# Nanobody substitutions against an HxlR family regulator

The starting design was a 116-residue nanobody (VHH) modelled against an HxlR family transcriptional regulator from Bacteroidota. All structures here were computed, and each reported effect reflects how a predicted interface was rated, with nothing measured.

Target sequence: MPVVIACRQNMIAIQDTLDVISGKWRIPIIVCLTMRPELSFTELKEELVYISAKVLSAELRFMEENNLVSREVKKTTTLTVKYSLTAYGRTLERLLFSLMDWGLTHRVQITGKQALEVSNEDYINALRANLPPVVPGIV

Starting nanobody: EVQLVESGGGLVQAGGSLRLFCAASGFTFSEYIMAWLRQAPGKRREWVALITIAGAALYADSVKDRFTISRDNAKNTVSLQMNSLKPEDTAIYFCARMYLFGPDLWGQGTQVTVSS

Folding the sequences together gives this model.
């Protein structure tokens, strides 16, 4: 039991991470904003099929309060509010990648199936079609 | 310089076999999911196979049981063993490094042509 007690701060840190990324919509919002540099509330709602405006507003407020998302008023012919990930919010990308890698491996381990399911191909094609230009090969 | 270089493509008769190789350089190869994709003339690029960091392999239904993806972290290579080749497998085959949003690094591709 002493080892578990001595690791208490590390367990709290893991729980803090889970509090940030947990929920039905937190990770999908992060993914949308990493794929696109800026999105309006309406654009986010359209990307996140079935999310209510009330839930999306609450999620964005939480993320703003945690410095994951920034909100900017764009003044053109009309006022338009745009949301984007902060530099800090983008640091979650590596964590999400690690979760994805583990999840793919776990699925093979549990089911014994090595098939790429139909949605995997469609998912990649959709992401590629909508990704903003990035510098290929920079890590 | 960060790059992926494919090799091993060529012309093969239906029912034959071919092994593709992809050499990676300029990044920590063992920290990435690696994949093979292909593009036939006039068609969209499609998934062929993917191998996770831990070495779990996944395949498109069209190539399952015929193709085998593997990786060698000591040599920074990923390979694709292709058996029982069909004319429908004719395509340019691309090695890709995977990240959260899909491929973020591509090779130039290697042509595979399967004659009937």
């Amino acid at each position: 039991m002493p080892v578990v007690i001595a690791c208490r701060q590390n367990m709290i840190a893991i729980q803090d991470t889970l509090d940030v990324i947990s929920g039905k919509w937190r990770i999908p919002i992060i993914v949308c904003l990493t794929m696109r540099p800026e999105l309006s509330f309406t654009e986010l709602k359209e990307e996140l099929v079935y999310i209510s405006a009330k839930v999306l507003s609450a999620e964005l407020r939480f993320m703003e309060e945690n410095n994951l998302v920034s909100r900017e008023v764009k003044k053109t012919t009309t006022l338009t509010v745009k949301y984007s990930l902060t530099a800090y919010g983008r640091t979650l990308e590596r964590l999400l990648f690690s979760l994805m890698d583990w999840g793919l491996t776990h699925r093979v381990q549990i089911t014994g199936k090595q098939a790429l399911e139909v949605s995997n191909e469609d998912y990649i094609n959709a992401l590629r079609a909508n990704l903003p230009p990035v510098v290929p090969g920079i890590v | 310089e960060v790059q992926l270089v494919e090799s091993g493509g060529g012309l093969v008769q239906a029912g034959g076999s071919l092994r593709l190789f992809c050499a990676a350089s300029g990044f920590t190869f063992s920290e990435y999911i690696m994949a093979w994709l292909r593009q036939a003339p006039g068609k969209r690029r499609e998934w062929v196979a993917l191998i996770t960091i831990a070495g779990a392999a996944l395949y498109a239904d069209s190539v399952k049981d015929r193709f085998t993806i593997s990786r060698d972290n000591a040599k920074n290579t990923v390979s694709l063993q292709m058996n029982s080749l069909k004319p429908e497998d004719t395509a340019i085959y691309f090695c890709a490094r995977m990240y959260l949003f899909g491929p973020d690094l591509w090779g130039q591709g290697t042509q595979v042509t399967v004659s009937s």

Numbering runs sequentially along each chain and follows no antibody scheme. The nanobody's CDR2 lay along a target helix carrying Asp101, Leu104, Thr105 and Val108, and made backbone hydrogen bonds to the loop holding Gln114 and Leu116. Ile33 of CDR1 rested on target Phe97 and Asp101. CDR3 reached target Glu93, Leu96 and Phe97, along with Thr34 and Met35 on another helix. Framework Trp47 covered target Leu116, Glu121 and Ile124.

Each variant was built on, and compared with, the baseline: the best design up to that point.

## Phe101 to Val

Changing Phe101 to Val in CDR3 was predicted to be beneficial. Valine kept the ring's contacts with target Thr34 and Met35, and the neighbouring binder Leu100 gained one with target Glu93. A compact hydrophobic group was apparently enough for this patch. The variant became the baseline.

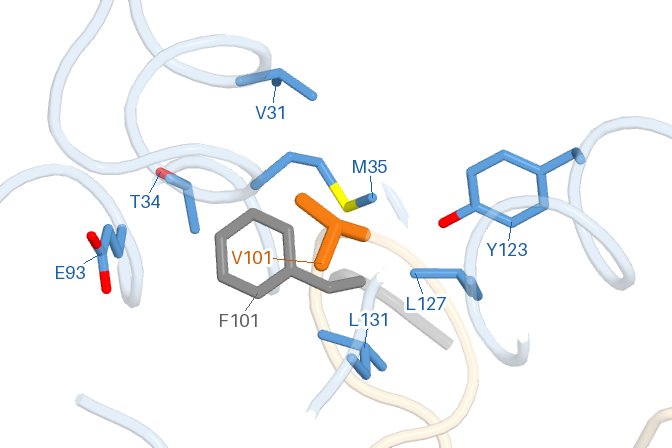
Binder Phe101 to Val near target Thr34 and Met35, with the old side chain in gray, the new one in orange and target residues in blue. Each close-up shows one of several predicted models, with close polar atoms joined by dashes; only those that persist from model to model count as bonds in the text.

## Leu58 to Phe

With Leu58 changed to Phe in CDR2, predicted affinity fell sharply. Leucine had sat against target Val108, Gln114, Ala115 and Leu116. The variant could not be placed reliably, so there were no new contacts to explain the loss, and the baseline stood.

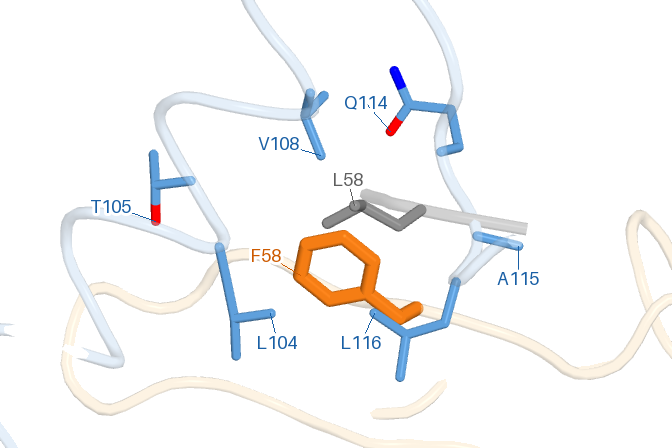
Binder Leu58 to Phe among target Val108, Gln114, Ala115 and Leu116.

## Ile53 to Leu, Leu58 to Phe and Tyr99 to Leu

The combination of Ile53 to Leu, Leu58 to Phe and Tyr99 to Leu was predicted to bind far better. In CDR2, Leu53 kept the backbone hydrogen bond to target Asp101 and added a hydrophobic contact with Phe97. Phe58 retained leucine's partners and also reached target Leu104. In CDR3, Tyr99 had leaned on target Arg94 and Phe97, whereas Leu99 only grazed Phe97 and Met100.

The pose shifted and engaged more of the framework. Binder Arg45 met target Leu131 and hydrogen-bonded to the Pro132 backbone, while the Trp47 backbone bonded to target Asn120. Binder Tyr59 lost its backbone bond to Leu116, and Leu100 left Glu93.

No single substitution could take the credit. Since Phe58 alone had been strongly deleterious in the predictions, its value evidently depended on one or both accompanying changes. All three were carried forward in the new baseline.

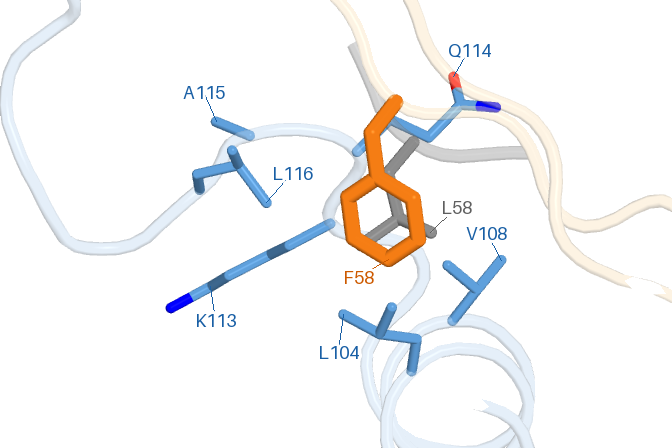
Binder Leu58 to Phe with target Leu104, Val108 and the Lys113 to Leu116 loop.

## Ile33 to Val

Ile33 to Val, in CDR1, was predicted to be strongly deleterious. Isoleucine had contacted target Phe97 and Asp101, and valine gave no trustworthy model of the complex. Only one carbon was removed, which suggested that the fit against this helix needed isoleucine's full length. Ile33 was kept.

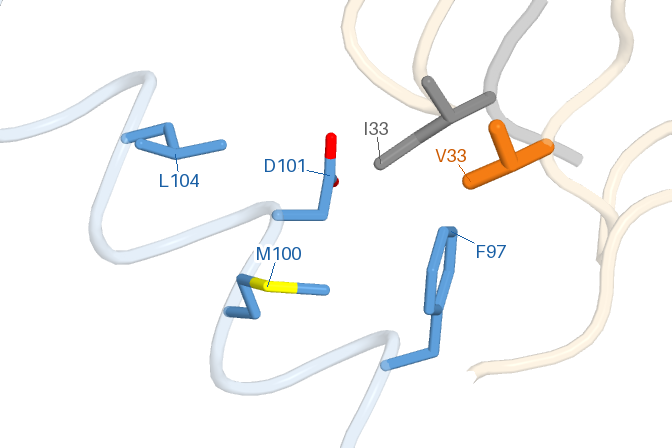
Binder Ile33 to Val beside target Phe97 and Asp101.

## Tyr32 to Ala, Ala57 to Val and Asp104 to Ser

Predicted affinity dropped steeply when Tyr32 to Ala, Ala57 to Val and Asp104 to Ser were combined. In the baseline, Tyr32 of CDR1 brushed target Phe97, the Ala57 backbone in CDR2 bonded to target Gln114, and Asp104 of CDR3 had no consistent partner on the target. The variant's placement was uncertain. Branching at position 57 might have disturbed the backbone bond, but the three effects could not be separated, and none was retained.

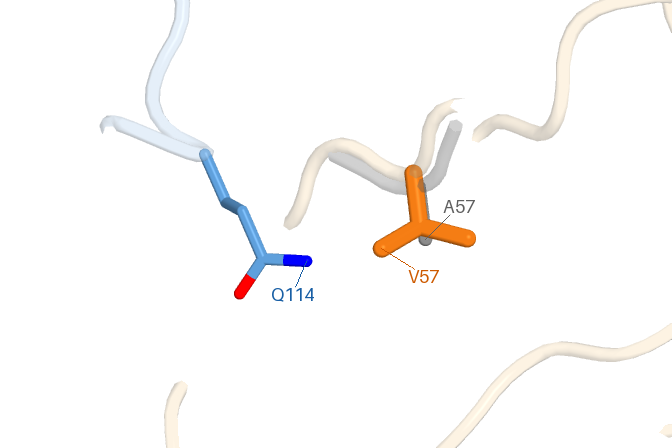
Binder Ala57 to Val near target Gln114, with the variant laid onto the baseline pose.

## Leu53 to Asn

The variant with Leu53 changed to Asn was predicted to bind much worse. Asparagine kept the backbone bond to target Asp101 and added a second hydrogen bond to it, but gave up Phe97. Binder Arg45 lost its hold on target Leu131 and Pro132, Phe58 lost Ala115, and binder Arg44 came close to the like-charged target Arg128. The extra polar bond apparently could not replace hydrophobic cover of the target's ring, so Leu53 stayed.

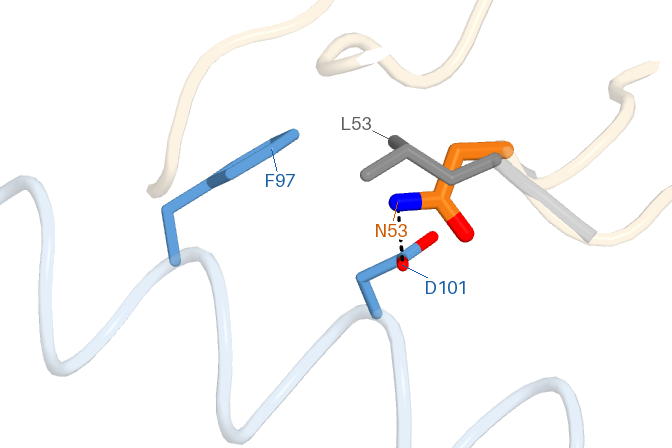
Binder Leu53 to Asn next to target Phe97 and Asp101.

## Phe58 to Ile, Leu99 to Glu and Pro103 to Phe

Together, Phe58 to Ile, Leu99 to Glu and Pro103 to Phe were predicted to be deleterious. Ile58 touched target Leu104 and Val108 but no longer reached the Gln114 to Leu116 loop. Glu99 formed a salt bridge with target Arg94. Pro103 of CDR3 had rested on target Leu131, while Phe103 only skimmed Asn130.

The pose moved, and the framework lost its hydrogen bonds to target Pro132 and Asn120, as well as Trp47's contact with Leu116. The salt bridge and new contacts with target Met100 and Ile138 seemed insufficient to offset this. The baseline was unchanged.

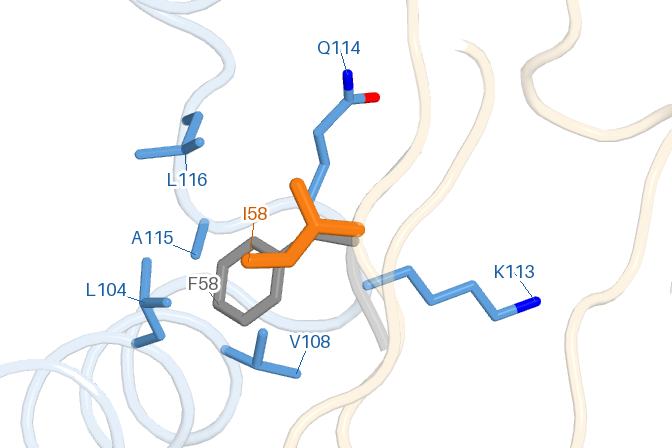
Binder Phe58 to Ile with target Leu104, Val108, Gln114 and Leu116.

## Ala54 to Ser, Phe58 to Leu and Val101 to Pro

A large fall in predicted affinity followed Ala54 to Ser, Phe58 to Leu and Val101 to Pro. In CDR2, Ser54 turned a marginal contact with target Thr105 into a hydrogen bond. Leu58 kept the ring's partners except Ala115, and Pro101 still met target Thr34 and Met35.

Binder Tyr59 regained its backbone bond to Leu116, but Arg45 and Trp47 lost the links to target Leu131, Pro132 and Asn120 that had arrived with the earlier pose shift. Those distant losses may have outweighed the modest local changes. The set was discarded.

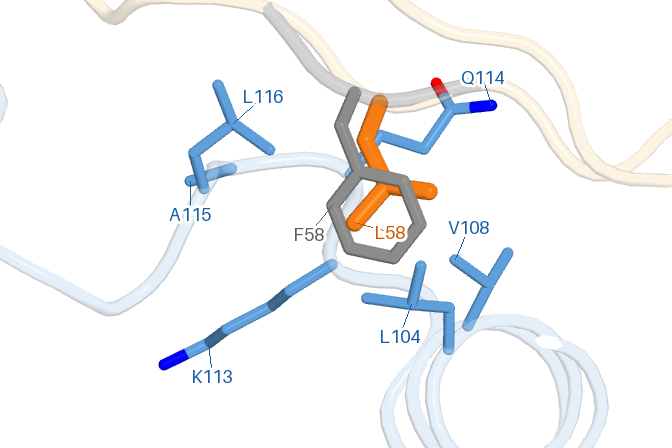
Binder Phe58 to Leu between target Leu104, Val108 and the Lys113 to Leu116 loop.

## Val101 to Pro

On its own, Val101 to Pro lowered predicted affinity. Proline kept target Met35 but lost Thr34, while binder Leu100 picked up target Met100. Proline also constrains the backbone, which may have suited this CDR3 less well than valine did. The fall was smaller than in the preceding variant, implying that the other substitutions there had added to the loss. Val101 remained.

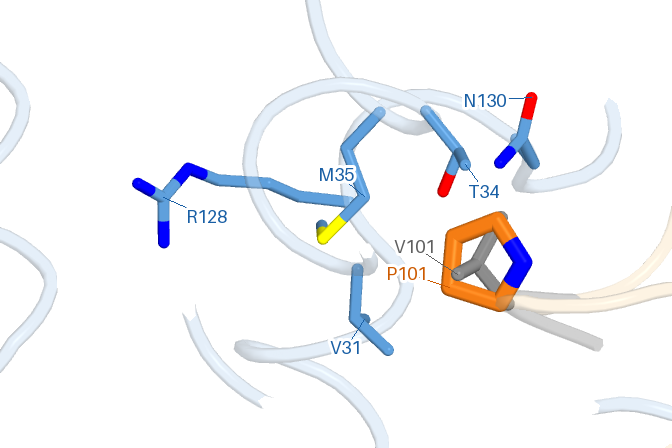
Binder Val101 to Pro near target Thr34 and Met35.

## Phe58 to Trp

Phe58 to Trp was predicted to bind worse. The indole hydrogen-bonded to the backbone of target Leu104, kept Val108 and Leu116, and reached Arg107 and Val118. However, it left Gln114 and Ala115. Spanning the helix and that part of the loop appeared to matter more than added bulk, and Phe58 was retained.

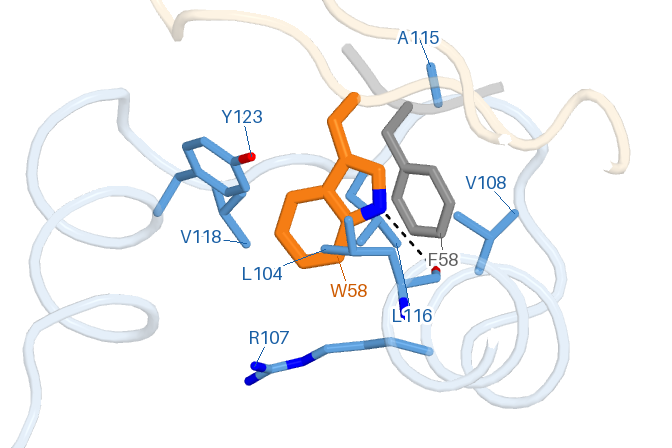
Binder Phe58 to Trp among target Leu104, Arg107, Val108, Leu116 and Val118.

## Ile33 to Ala, Phe58 to Val and Asp104 to Gln

Combining Ile33 to Ala, Phe58 to Val and Asp104 to Gln was predicted to be highly deleterious. No dependable binding arrangement emerged. Two substitutions shortened hydrophobic side chains, one facing target Phe97 and the other spanning Leu104 and Leu116, while binder Asp104 had held no regular contact. The result fitted the earlier sensitivity of Ile33 without isolating a cause, and the baseline held.

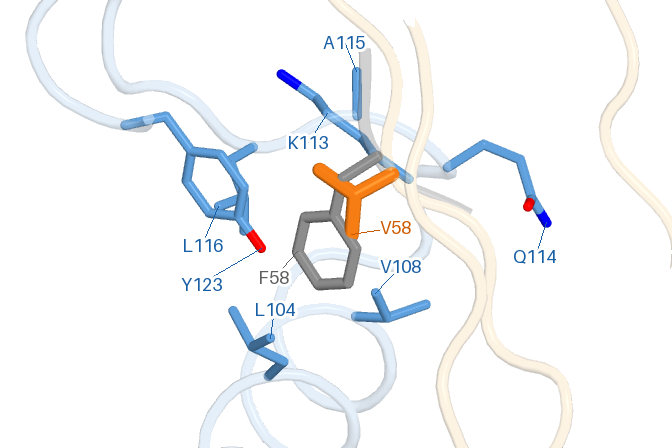
Binder Phe58 to Val with target Leu104, Val108 and Leu116.

## Ala56 to Asn, Phe58 to Trp and Tyr59 to Leu

Three CDR2 substitutions, Ala56 to Asn, Phe58 to Trp and Tyr59 to Leu, greatly reduced predicted affinity. Ala56 had fitted against target Thr105 and Val108, and Tyr59 had lain along Gln114, bonded backbone to backbone. The new complex was too uncertain to interpret. Trp58 alone had cost less, so crowding at position 56 or loss of the Tyr59 ring may have contributed. Nothing was carried forward.

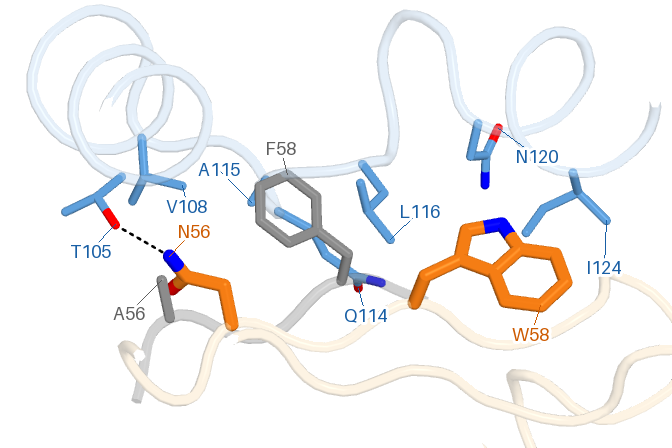
Binder Phe58 to Trp and Ala56 to Asn near target Thr105, Val108, Gln114 and Leu116.

## Thr52 to Tyr

Replacing Thr52 with Tyr in CDR2 gave a variant predicted to bind far worse. Threonine had touched target Leu104 and hydrogen-bonded to Thr105, whereas tyrosine yielded no convincing pose. The ring was probably too large for a position so close to the helix, and Thr52 was kept.

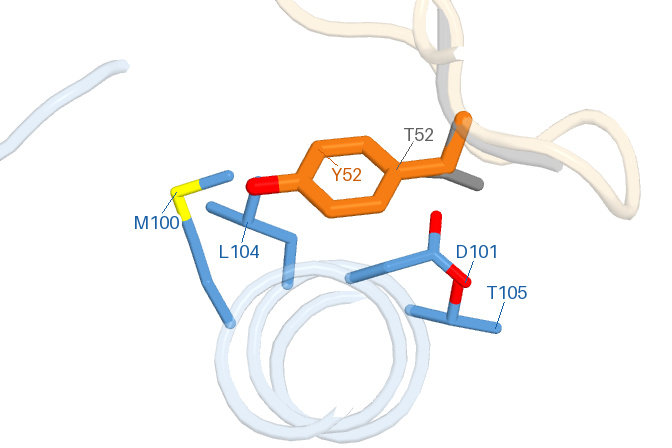
Binder Thr52 to Tyr by target Leu104 and Thr105, with the variant laid onto the baseline pose.

## Tyr59 to Glu

Predicted affinity fell a long way with Tyr59 to Glu. Glutamate kept neither the contact with target Gln114 nor the backbone bond to it. Elsewhere, binder Trp106 lost target Asn130 and Leu100 gained Met100. Although the lost bond involved only backbone atoms, the aromatic side chain may have helped hold the chains in register. This substitution was not adopted.

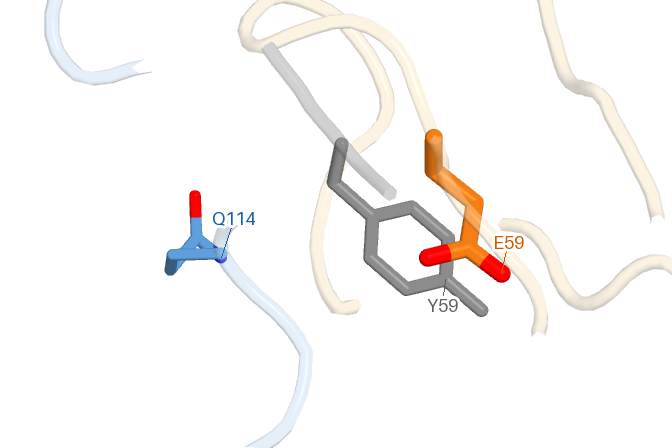
Binder Tyr59 to Glu beside target Gln114.

## Ile33 to Pro, Leu50 to Tyr and Val101 to Ile

The set of Ile33 to Pro, Leu50 to Tyr and Val101 to Ile was predicted to be severely deleterious. The original residues had contacted target Phe97 and Asp101, Leu116, and Thr34 and Met35, respectively. The variant could not be positioned with confidence. Proline in CDR1 or added bulk in CDR2 were plausible causes, but the effect of Ile101 remained unknown. The baseline stayed in place.

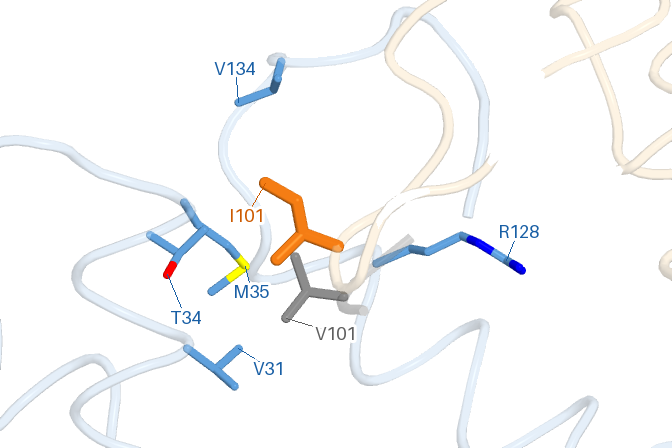
Binder Val101 to Ile near target Thr34 and Met35.

## The resulting design

The best design carried Ile53 to Leu, Leu58 to Phe, Tyr99 to Leu and Phe101 to Val. It was predicted to bind far better than the start, with moderate confidence in the modelled interface.

Final nanobody: EVQLVESGGGLVQAGGSLRLFCAASGFTFSEYIMAWLRQAPGKRREWVALITLAGAAFYADSVKDRFTISRDNAKNTVSLQMNSLKPEDTAIYFCARMLLVGPDLWGQGTQVTVSS

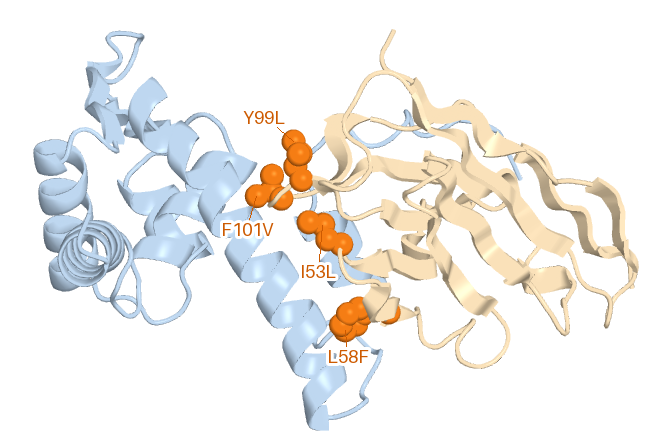
The whole final complex, with the target in pale blue, the binder in pale orange and side chains that differ from the start as orange spheres.

## What the predictions favored

The predictions favored close hydrophobic cover of the target helix from Phe97 to Val108. Binder Ile33 and Leu53 served Phe97, while small Thr52 and Ala56 sat close to Thr105. Phe58 bridged this helix and the Gln114 to Leu116 loop, but was favored only once Leu53 and Leu99 were present. Tyr59 and the Ala57 backbone held target Gln114, and compact Val101 suited Thr34 and Met35.

Framework contacts from Arg45 and Trp47 to target Asn120, Leu131 and Pro132 accompanied the largest predicted gain, and several poorer variants lost some of them. The models argued against shortening position 33, a large ring at 52, asparagine at 53, tryptophan at 58, glutamate at 59 and proline at 101. New hydrogen bonds or a salt bridge did not rescue variants that gave up hydrophobic fit.